# Binding a β-sheet face of an archaeal pyridoxamine 5'-phosphate oxidase N-terminal domain protein

An exposed β-sheet mixes nonpolar side chains with polar groups and backbone atoms that need hydrogen-bond partners. A binder must cover the former without stranding the latter. Our site, on an archaeal pyridoxamine 5'-phosphate oxidase N-terminal domain-containing protein, poses this problem, with basic residues along one side.

Target sequence: MPRAKLSEKAIKLIDGKNFGNLAFVMSDGSPHVSPVWVDREGDLILVNTAEGRAKAKYLKTNHRVALSIFDQQNPYEKVVIKGRVLDMTKKGAEEHNNKVSVKYLGTSNNPHRQPGVGRILVRIEPERVVNE

Starting minibinder, 68 residues: SINPEDVDFKFTVDLNMMKHALGEPVDEELLTDEQKAELKALIDKPRAAAKEAAVELLEFIEEEEAAQ

Computed backbone of the complex, before any changes:
């Protein structure tokens, strides 16, 4: 319920070329974590994934997440964000994937995409930001 | 109340995504032993951060359930 603003440190880390370690729960209640590309829309955190991935499956039924981001140049510079999936949509997901591919790869053509597999855009509303 | 030493979690890494984003070639058959060691080091930092995220997630869930 309570929405948090992203701290200045969290914004800097998300806007930089850093990986977010996204944690979510599987059906047995245990955590699954993977590094993801991250983006931002105001205070919303954006993650792009493929249909059929674990993220796509489990985030539909349990919206609580934690995200750990550290600066690639200085790993002591880090934050943890606790939040909730606000939305999961295919609308605009291809365009968003192209945008973040420019950020991370320098090109909108992501060579790691699986042919014929659609993209999903996940919007995460932060609830608590820990600047440690 | 979560003991980090007791937290098990599943960790998956798309190695090609990470190597490619860092500007490195992704043909694993051509990796030298040095390149394999460098790749392992890239994975080990995310694993520590992943454990941190897993612990914070479980604490988040506990806090919400206790508030119910």
């Amino acid at each position: 319920m309570p929405r948090a603003k992203l701290s200045e440190k969290a914004i800097k880390l998300i806007d930089g070329k850093n990986f977010g370690n996204l944690a979510f729960v599987m059906s047995d209640g245990s955590p699954h974590v993977s590094p993801v590309w991250v983006d931002r829309e105001g205070d919303l955190i954006l993650v792009n994934t493929a249909e059929g991935r674990a993220k796509a499956k489990y985030l539909k039924t349990n919206h609580r997440v934690a995200l750990s981001i550290f600066d690639q140049q200085n790993p002591y510079e880090k934050v943890v964000i606790k939040g909730r999936v606000l939305d999961m949509t295919k609308k605009g997901a291809e365009e968003h994937n192209n945008k973040v591919s420019v950020k991370y790869l320098g090109t909108s053509n992501n060579p790691h995409r699986q042919p014929g597999v659609g993209r999903i855009l996940v919007r995460i509303e932060p609830e608590r930001v820990v600047n440690e | 109340s979560i003991n980090p030493e007791d937290v098990d979690f599943k960790f998956t890494v798309d190695l090609n995504m990470m190597k490619h984003a860092l500007g490195e070639p992704v043909d694993e058959e051509l990796l030298t032993d040095e390149q394999k060691a460098e790749l392992k080091a890239l994975i080990d930092k995310p694993r520590a951060a992943a454990k941190e995220a897993a612990v914070e997630l479980l604490e988040f869930i506990e806090e919400e359930e206790a508030a119910q």

Nothing here is measured: every structure and every effect is a computed prediction.

The binder meets the site with an N-terminal loop and two helices. Each round makes substitutions in the template, meaning the best design so far, and is judged against it.

## The N-terminal loop and the two helices

Round 1 changes Lys10 to Phe and Lys45 to Gly, and is predicted to be deleterious. In the template, loop residue Lys10 lies against target Met26 and His32, and its backbone hydrogen-bonds to target Pro31 and Val33. Lys45, in helix 2, rests on target Phe70 and Pro75. The variant has no reliable binding mode. Glycine removes a packing side chain and tends to destabilize helices, but either substitution could be responsible.

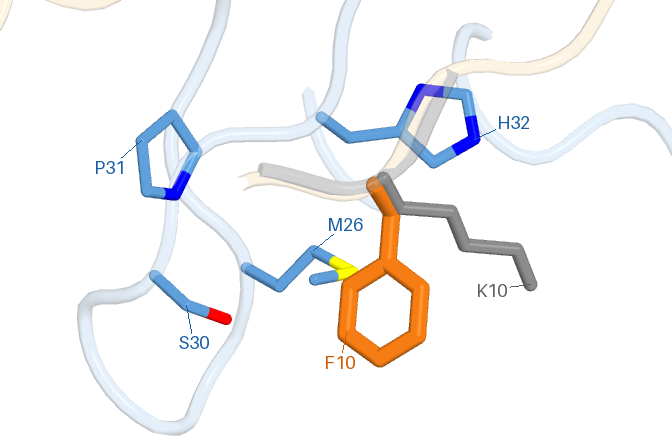
Lys10 to Phe beside target Met26, Pro31 and His32, with the old side chain gray, the new one orange and target residues blue. The close-ups each come from a single predicted structure, whose polar contacts are dashed; the text counts only contacts that most of the models share.

Round 2 combines Ala21 to Phe, Ala50 to Val and Glu63 to Trp, with a deleterious predicted effect. Originally, Ala21 in helix 1 touches target Phe19, while in helix 2 Ala50 sits on target Val33 and Glu63 pairs with target Arg128. Both alanine positions gain bulk, and tryptophan cannot form the salt bridge. With the variant's placement uncertain, we cannot tell which matters.

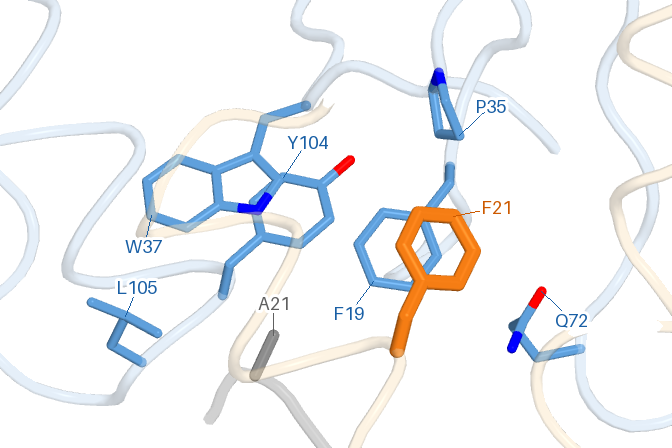
Ala21 to Phe, laid onto the template's pose, near target Phe19, Pro35 and Trp37.

In round 3, Lys10 to Glu with Lys45 to Arg is predicted to be neutral. Glu10 keeps the backbone hydrogen bonds and the contact with target His32, though not that with Met26. Arg45 covers target Phe70 and Pro75 as lysine does, and binder Glu52 gains a hydrogen bond to target Asn131. The charge reversal at position 10 is probably tolerated because the pairing there uses the main chain.

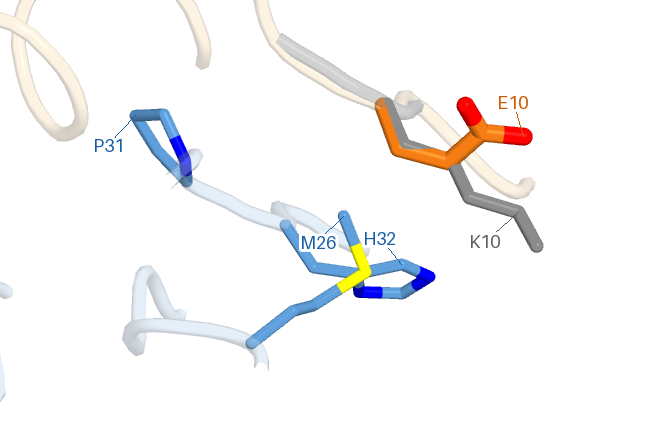
Lys10 to Glu near target Met26, Pro31 and His32.

Round 4 brings Phe11 to Ile, Ala50 to Leu and Ile61 to Met, and the prediction is strongly deleterious. The template's Phe11 spans target Val33 and Pro35, Ala50 also meets Val33, and Ile61, late in helix 2, leans on target Arg64. No dependable complex emerges. All the new residues are nonpolar, so shape is a likelier problem than polarity.

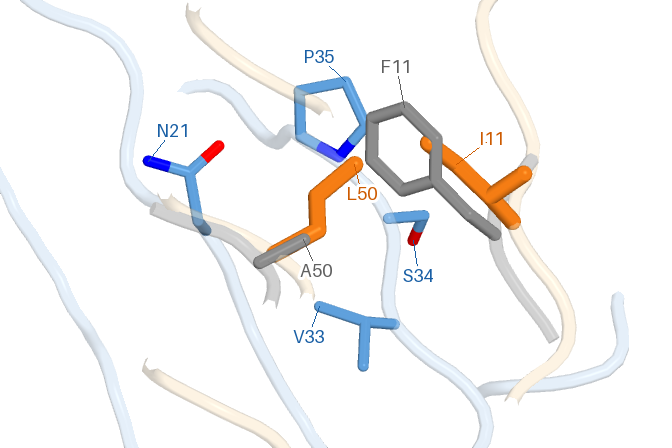
Ala50 to Leu and Phe11 to Ile around target Asn21, Val33 and Pro35.

Phe9 to Leu and Phe60 to Leu, in round 5, are together predicted to be deleterious. Loop residue Phe9 covers target Pro31 and Val33, and Phe60 in helix 2 lies across target Arg64, Lys82, Gly83 and Glu127. Leucine may cover these surfaces less well than a flat ring, but the variant cannot be placed with enough certainty to check.

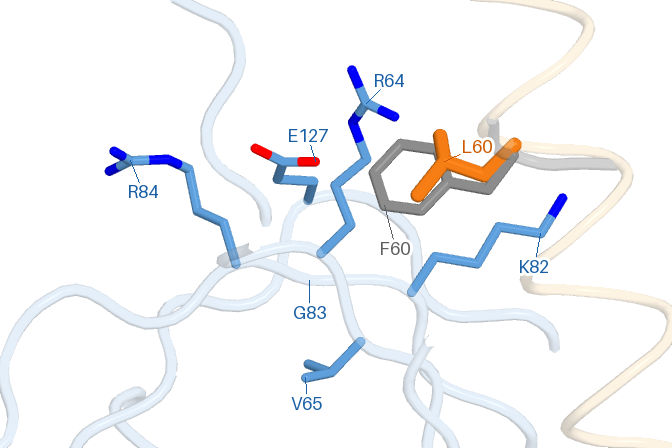
Phe60 to Leu near target Arg64, Lys82, Gly83 and Glu127.

## Helix 2 across the sheet

Round 6 tests Lys45 to Arg alone, and it is predicted to be neutral. Both residues offer a long, positively tipped side chain that packs against target Phe70 and Pro75. The hydrogen bond from binder Glu52 to target Asn131 reappears, with no evident benefit. The starting design remains the template.

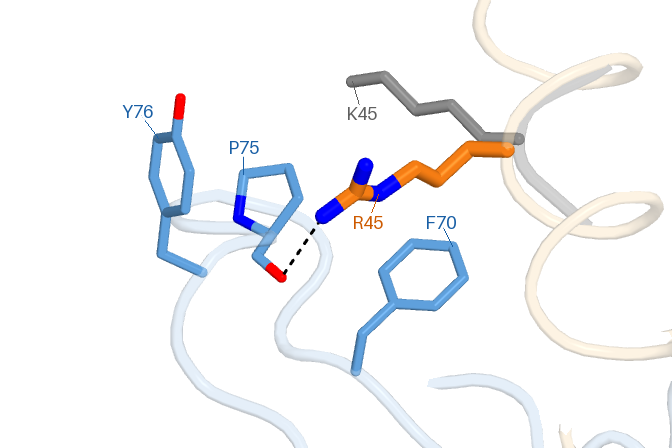
Lys45 to Arg beside target Phe70, Pro75 and Tyr76.

For round 7, with Thr12 to Trp, Ala21 to Leu and Phe60 to Asp, a strongly deleterious effect is predicted. Loop residue Thr12 hydrogen-bonds to target His32 and pairs its backbone with target Val33. Tryptophan removes its hydroxyl, leucine adds bulk by target Phe19, and aspartate puts a short, charged group where a ring lay near target Glu127. Any of these could explain why no credible pose results.

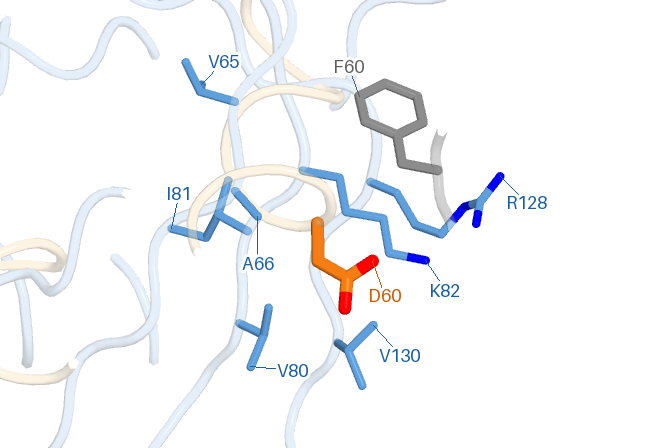
Phe60 to Asp, laid onto the template's pose, with target Val80, Lys82 and Arg128.

Round 8, Ala50 to His plus Glu64 to Leu, is predicted to be strongly deleterious. Histidine puts a polar ring where a methyl group meets target Val33. Leucine gives up the salt bridges from the end of helix 2 to target Arg64 and Arg84, though it also removes a negative charge near target Glu127. The binding mode is unresolved.

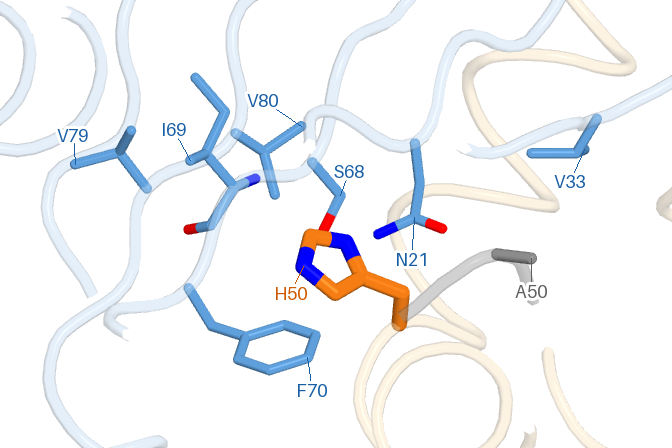
Ala50 to His, laid onto the template's pose, among target Asn21, Val33, Ser68 and Phe70.

Round 9 makes the single substitution Ala50 to Phe, and the predicted effect is strongly deleterious. The snug contact with target Val33 gives way to a complex that cannot be reliably modelled. Val, Leu and His here also appear in deleterious variants, suggesting that the helix lies too close to the sheet for a larger side chain.

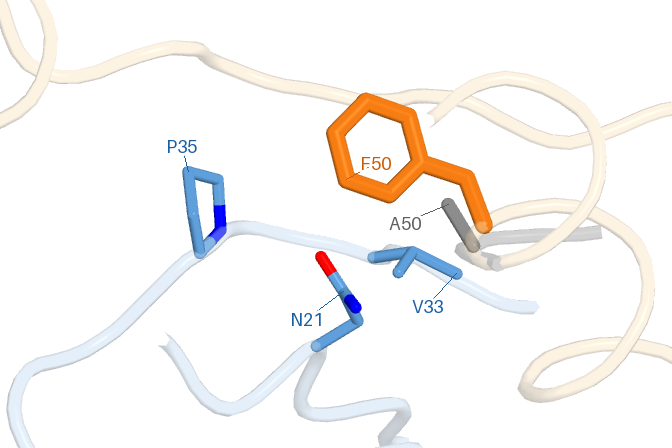
Ala50 to Phe near target Asn21, Val33 and Pro35.

Round 10 makes the single substitution Pro46 to His, and it is predicted to be strongly beneficial. Proline, one helical turn before Ala50, only grazes target Asn21, Pro35 and Phe70. Histidine packs against all of them, reaches target Phe19 and hydrogen-bonds to Asn21, although binder Phe11 loses touch with target Val33. The imidazole plausibly fills an underused space while satisfying a polar group among nonpolar neighbors. This variant becomes the template.

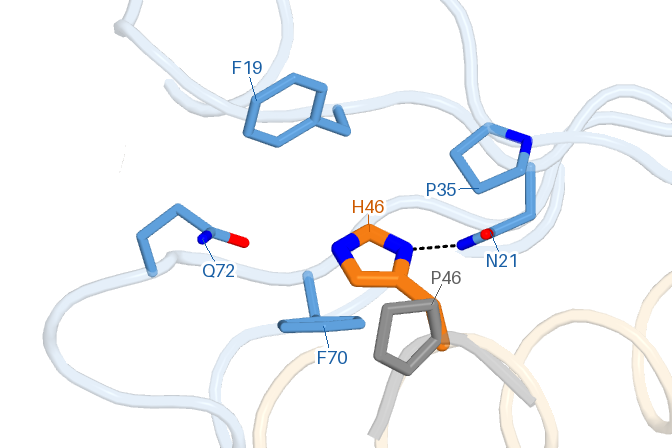
Pro46 to His among target Phe19, Asn21, Pro35 and Phe70.

## The basic patch and the strand-pairing loop

In round 11, Glu52 to Lys and Phe60 to Met are jointly predicted to be neutral. At position 52 in helix 2, a salt bridge to target Lys78 becomes a close approach of like charges. Met60 keeps target Arg64 and Lys82 but leaves Gly83 and Glu127, and binder Glu63 loses its bridge to target Arg128. The contacts do not explain why these losses cost so little. The template is unchanged.

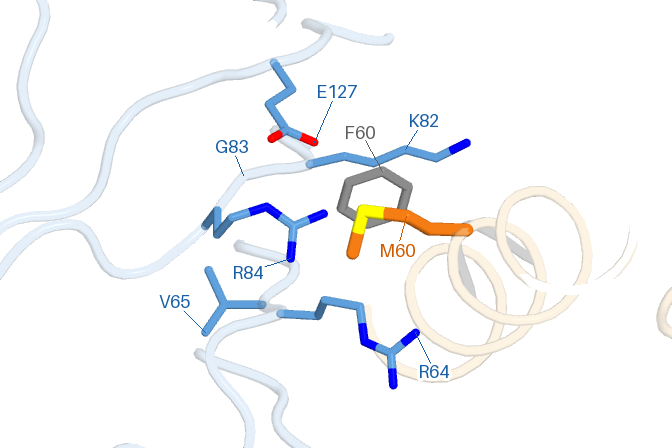
Phe60 to Met near target Arg64, Lys82, Gly83 and Glu127.

The round 12 set of Phe11 to Met, Ala21 to Phe and Leu57 to Ile is predicted to be deleterious. Met11 still touches target Pro35, and Phe21 reaches beyond target Phe19 to Lys17 and Gln72. Ile57, in helix 2, keeps leucine's contacts with target Ala23, Phe24, Val25, Arg64 and Val65 and adds Pro31, while binder Ala53 parts from target Ala66. Extra contacts do not guarantee a better fit; β-branched isoleucine may seat the helix less well.

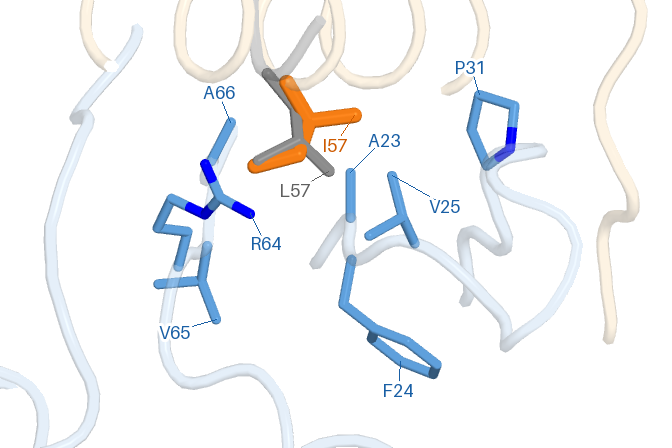
Leu57 to Ile among target Ala23, Phe24, Val25, Pro31 and Arg64.

Round 13 applies Lys10 to Glu and Lys45 to Arg to the His46 template, and the pair is predicted to be beneficial. As in round 3, Glu10 preserves the backbone pairing and the contact with target His32, and Arg45 stays on target Phe70 and Pro75. Binder Glu56 gains target Val130, while binder Met17 loses target Val36. These small shifts offer no clear explanation, but the earlier neutral result suggests that background matters. Both substitutions enter the template.

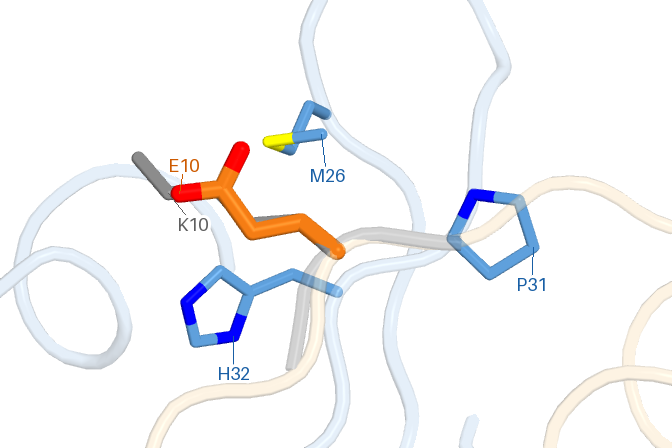
Lys10 to Glu with target Met26, Pro31 and His32.

Thr12 to Ser, in round 14, is neutral in the prediction. Serine retains the hydrogen bond to target His32 and the backbone pairing with target Val33, losing only the packing against His32. Threonine's methyl group therefore seems dispensable. The template keeps Thr12.

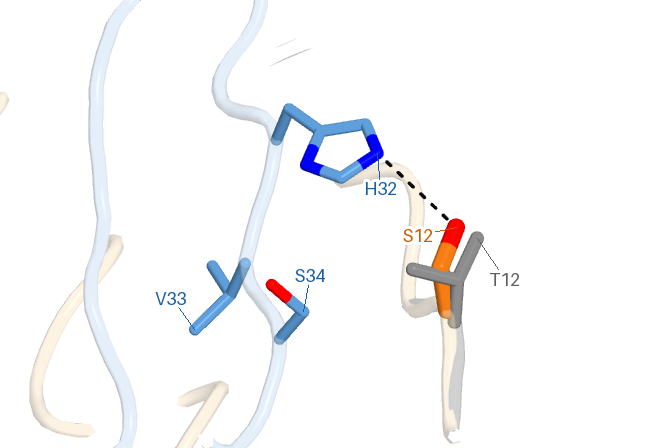
Thr12 to Ser beside target His32, Val33 and Ser34.

Round 15 joins Asp8 to Ser, Glu28 to Asp and Phe60 to Met, for a beneficial predicted effect. Loop residue 8 brushes target Ser30 and Pro31 before, and only Pro31 after. Residue 28, between the helices, has no stable target contact in either form. Met60 again lies on target Arg64 and Lys82 alone, and binder Ile61 loses target Val25. Flexible methionine may suit those long side chains, but the contacts do not explain the gain, and no substitution can take sole credit. All three are carried forward.

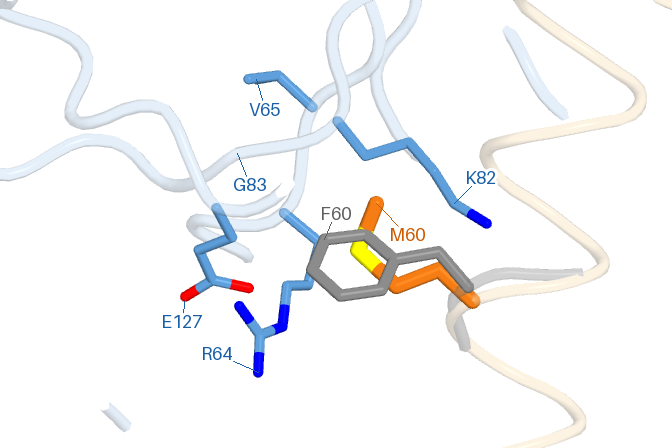
Phe60 to Met against target Arg64 and Lys82, near Gly83 and Glu127.

## Around target Pro31

Round 16 pairs Phe11 to Met with Ala54 to Ser and is predicted to be strongly deleterious. Met11 still meets target Pro35, and Ser54, in helix 2, still meets target Pro31. However, binder Phe9 loses Pro31, and Glu10 loses both its backbone bond to Pro31 and the packing on target Met26 that it has in this template. New contacts, including a salt bridge from binder Asp14 to target Arg53, do not compensate. A hydroxyl on a nonpolar patch, or the missing ring, may unsettle the loop.

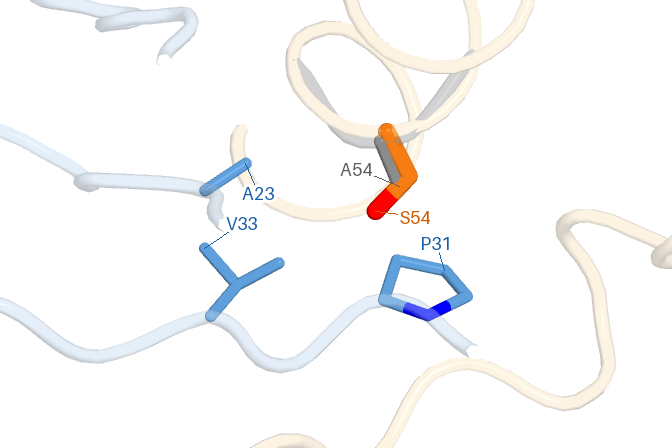
Ala54 to Ser near target Ala23, Pro31 and Val33.

With Phe9 to Tyr and Glu56 to Asn, round 17 has a strongly deleterious predicted outcome. Phenylalanine covers target Pro31 and Val33, whereas tyrosine makes no lasting contact, perhaps because its hydroxyl is costly to bury. Asn56, in helix 2, still touches target Val80 and Lys82. Shorter and uncharged, it loses target Val130 and the salt bridge to Lys82. Either loss could contribute.

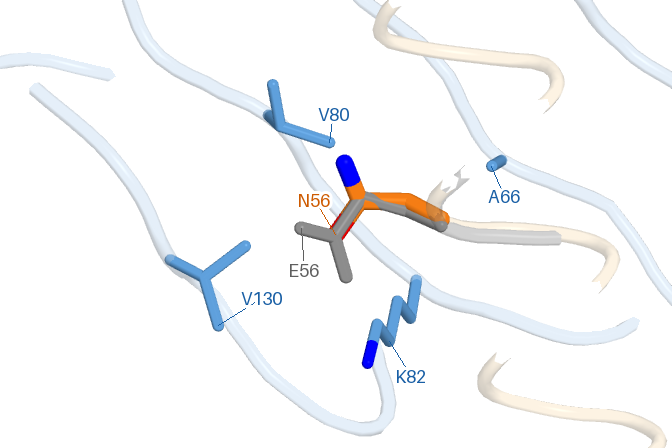
Glu56 to Asn near target Val80, Lys82 and Val130.

Round 18 introduces Phe9 to Ile, Ala53 to Phe and Leu57 to Tyr, a combination predicted to be strongly deleterious. Ile9 only skims target Val33. Phe53 spreads from alanine's partner, target Ala66, onto Asn21, Ala23, Leu67, Ser68 and Val80. Tyr57 hydrogen-bonds to the backbone of target Arg64 but loses Val25. The binder shifts, and Glu10 loses its backbone bond to target Pro31. The added bulk may push helix 2 out of place.

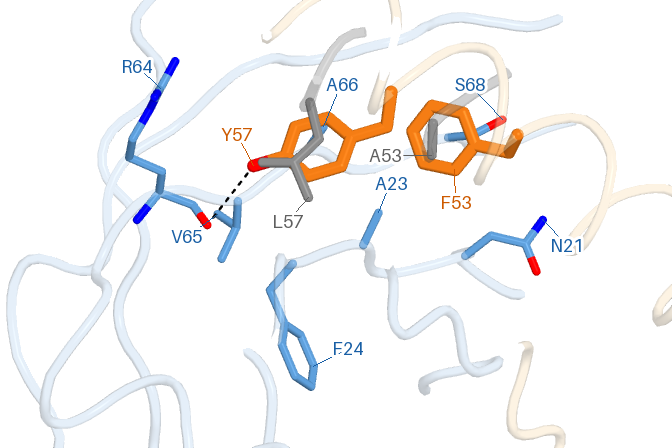
Leu57 to Tyr and Ala53 to Phe over target Ala23, Phe24, Arg64, Ala66 and Ser68.

In round 19, Glu10 to Asn, His20 to Arg and Leu58 to Ile are predicted to be strongly deleterious together. Asn10 loses the backbone bonds to target Pro31 and Val33 and makes only glancing contacts. Arg20, in helix 1, trades target Leu105 for packing and a hydrogen bond with His112, while Ile58, in helix 2, stays on Pro31. Binder Val13 and His46 both lose target Pro35. The broken pairing is a likely cause, perhaps because asparagine favors extended backbones less than lysine or glutamate does.

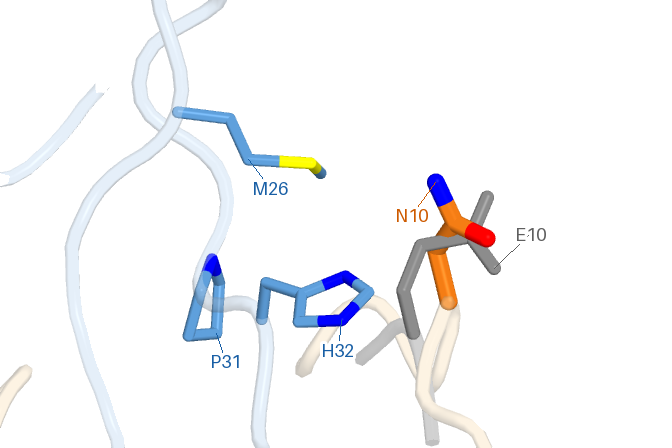
Glu10 to Asn beside target Met26, Pro31 and His32.

## The interface as a whole

The best design is the round 15 template, carrying Asp8 to Ser, Lys10 to Glu, Glu28 to Asp, Lys45 to Arg, Pro46 to His and Phe60 to Met. Together these are predicted to be strongly beneficial relative to the start, and the interface is modelled with confidence.

Final sequence: SINPEDVSFEFTVDLNMMKHALGEPVDDELLTDEQKAELKALIDRHRAAAKEAAVELLEMIEEEEAAQ

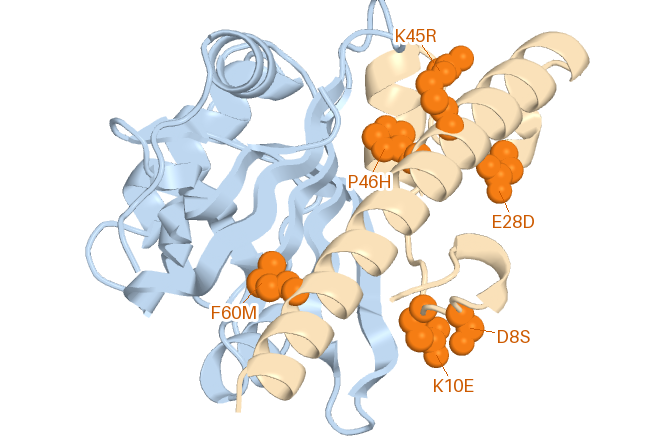
The final complex, with the target pale blue, the binder pale orange and side chains that differ from the start as orange spheres.

The predictions favor a loop whose backbone pairs with target Pro31 and Val33 through binder positions 10 and 12, with Glu at 10 and a small hydroxyl side chain at 12 for target His32. Phenylalanines at 9 and 11 flank the pairing, and every variant replacing either is deleterious, though none isolates the change. Helix 1 adds nonpolar cover, with Met17, Met18 and Ala21 on target Phe19.

On helix 2, the clearest preferences are histidine at 46, packing and hydrogen-bonding at target Asn21, and alanine at 50 over target Val33. Evidence from combined substitutions also favors Ala53, Ala54 and Leu57 against the sheet. Long side chains suit positions 45 and 60. Glutamates at 52, 56, 63 and 64 meet target Lys78, Lys82, Arg128 and Arg64, although the bridges from 52 and 63 appear expendable.

Above all, the predictions argue against bulk where helix 2 lies close to the sheet, new hydroxyls on the nonpolar patch around target Pro31, and changes that add contacts at the expense of the loop's backbone pairing.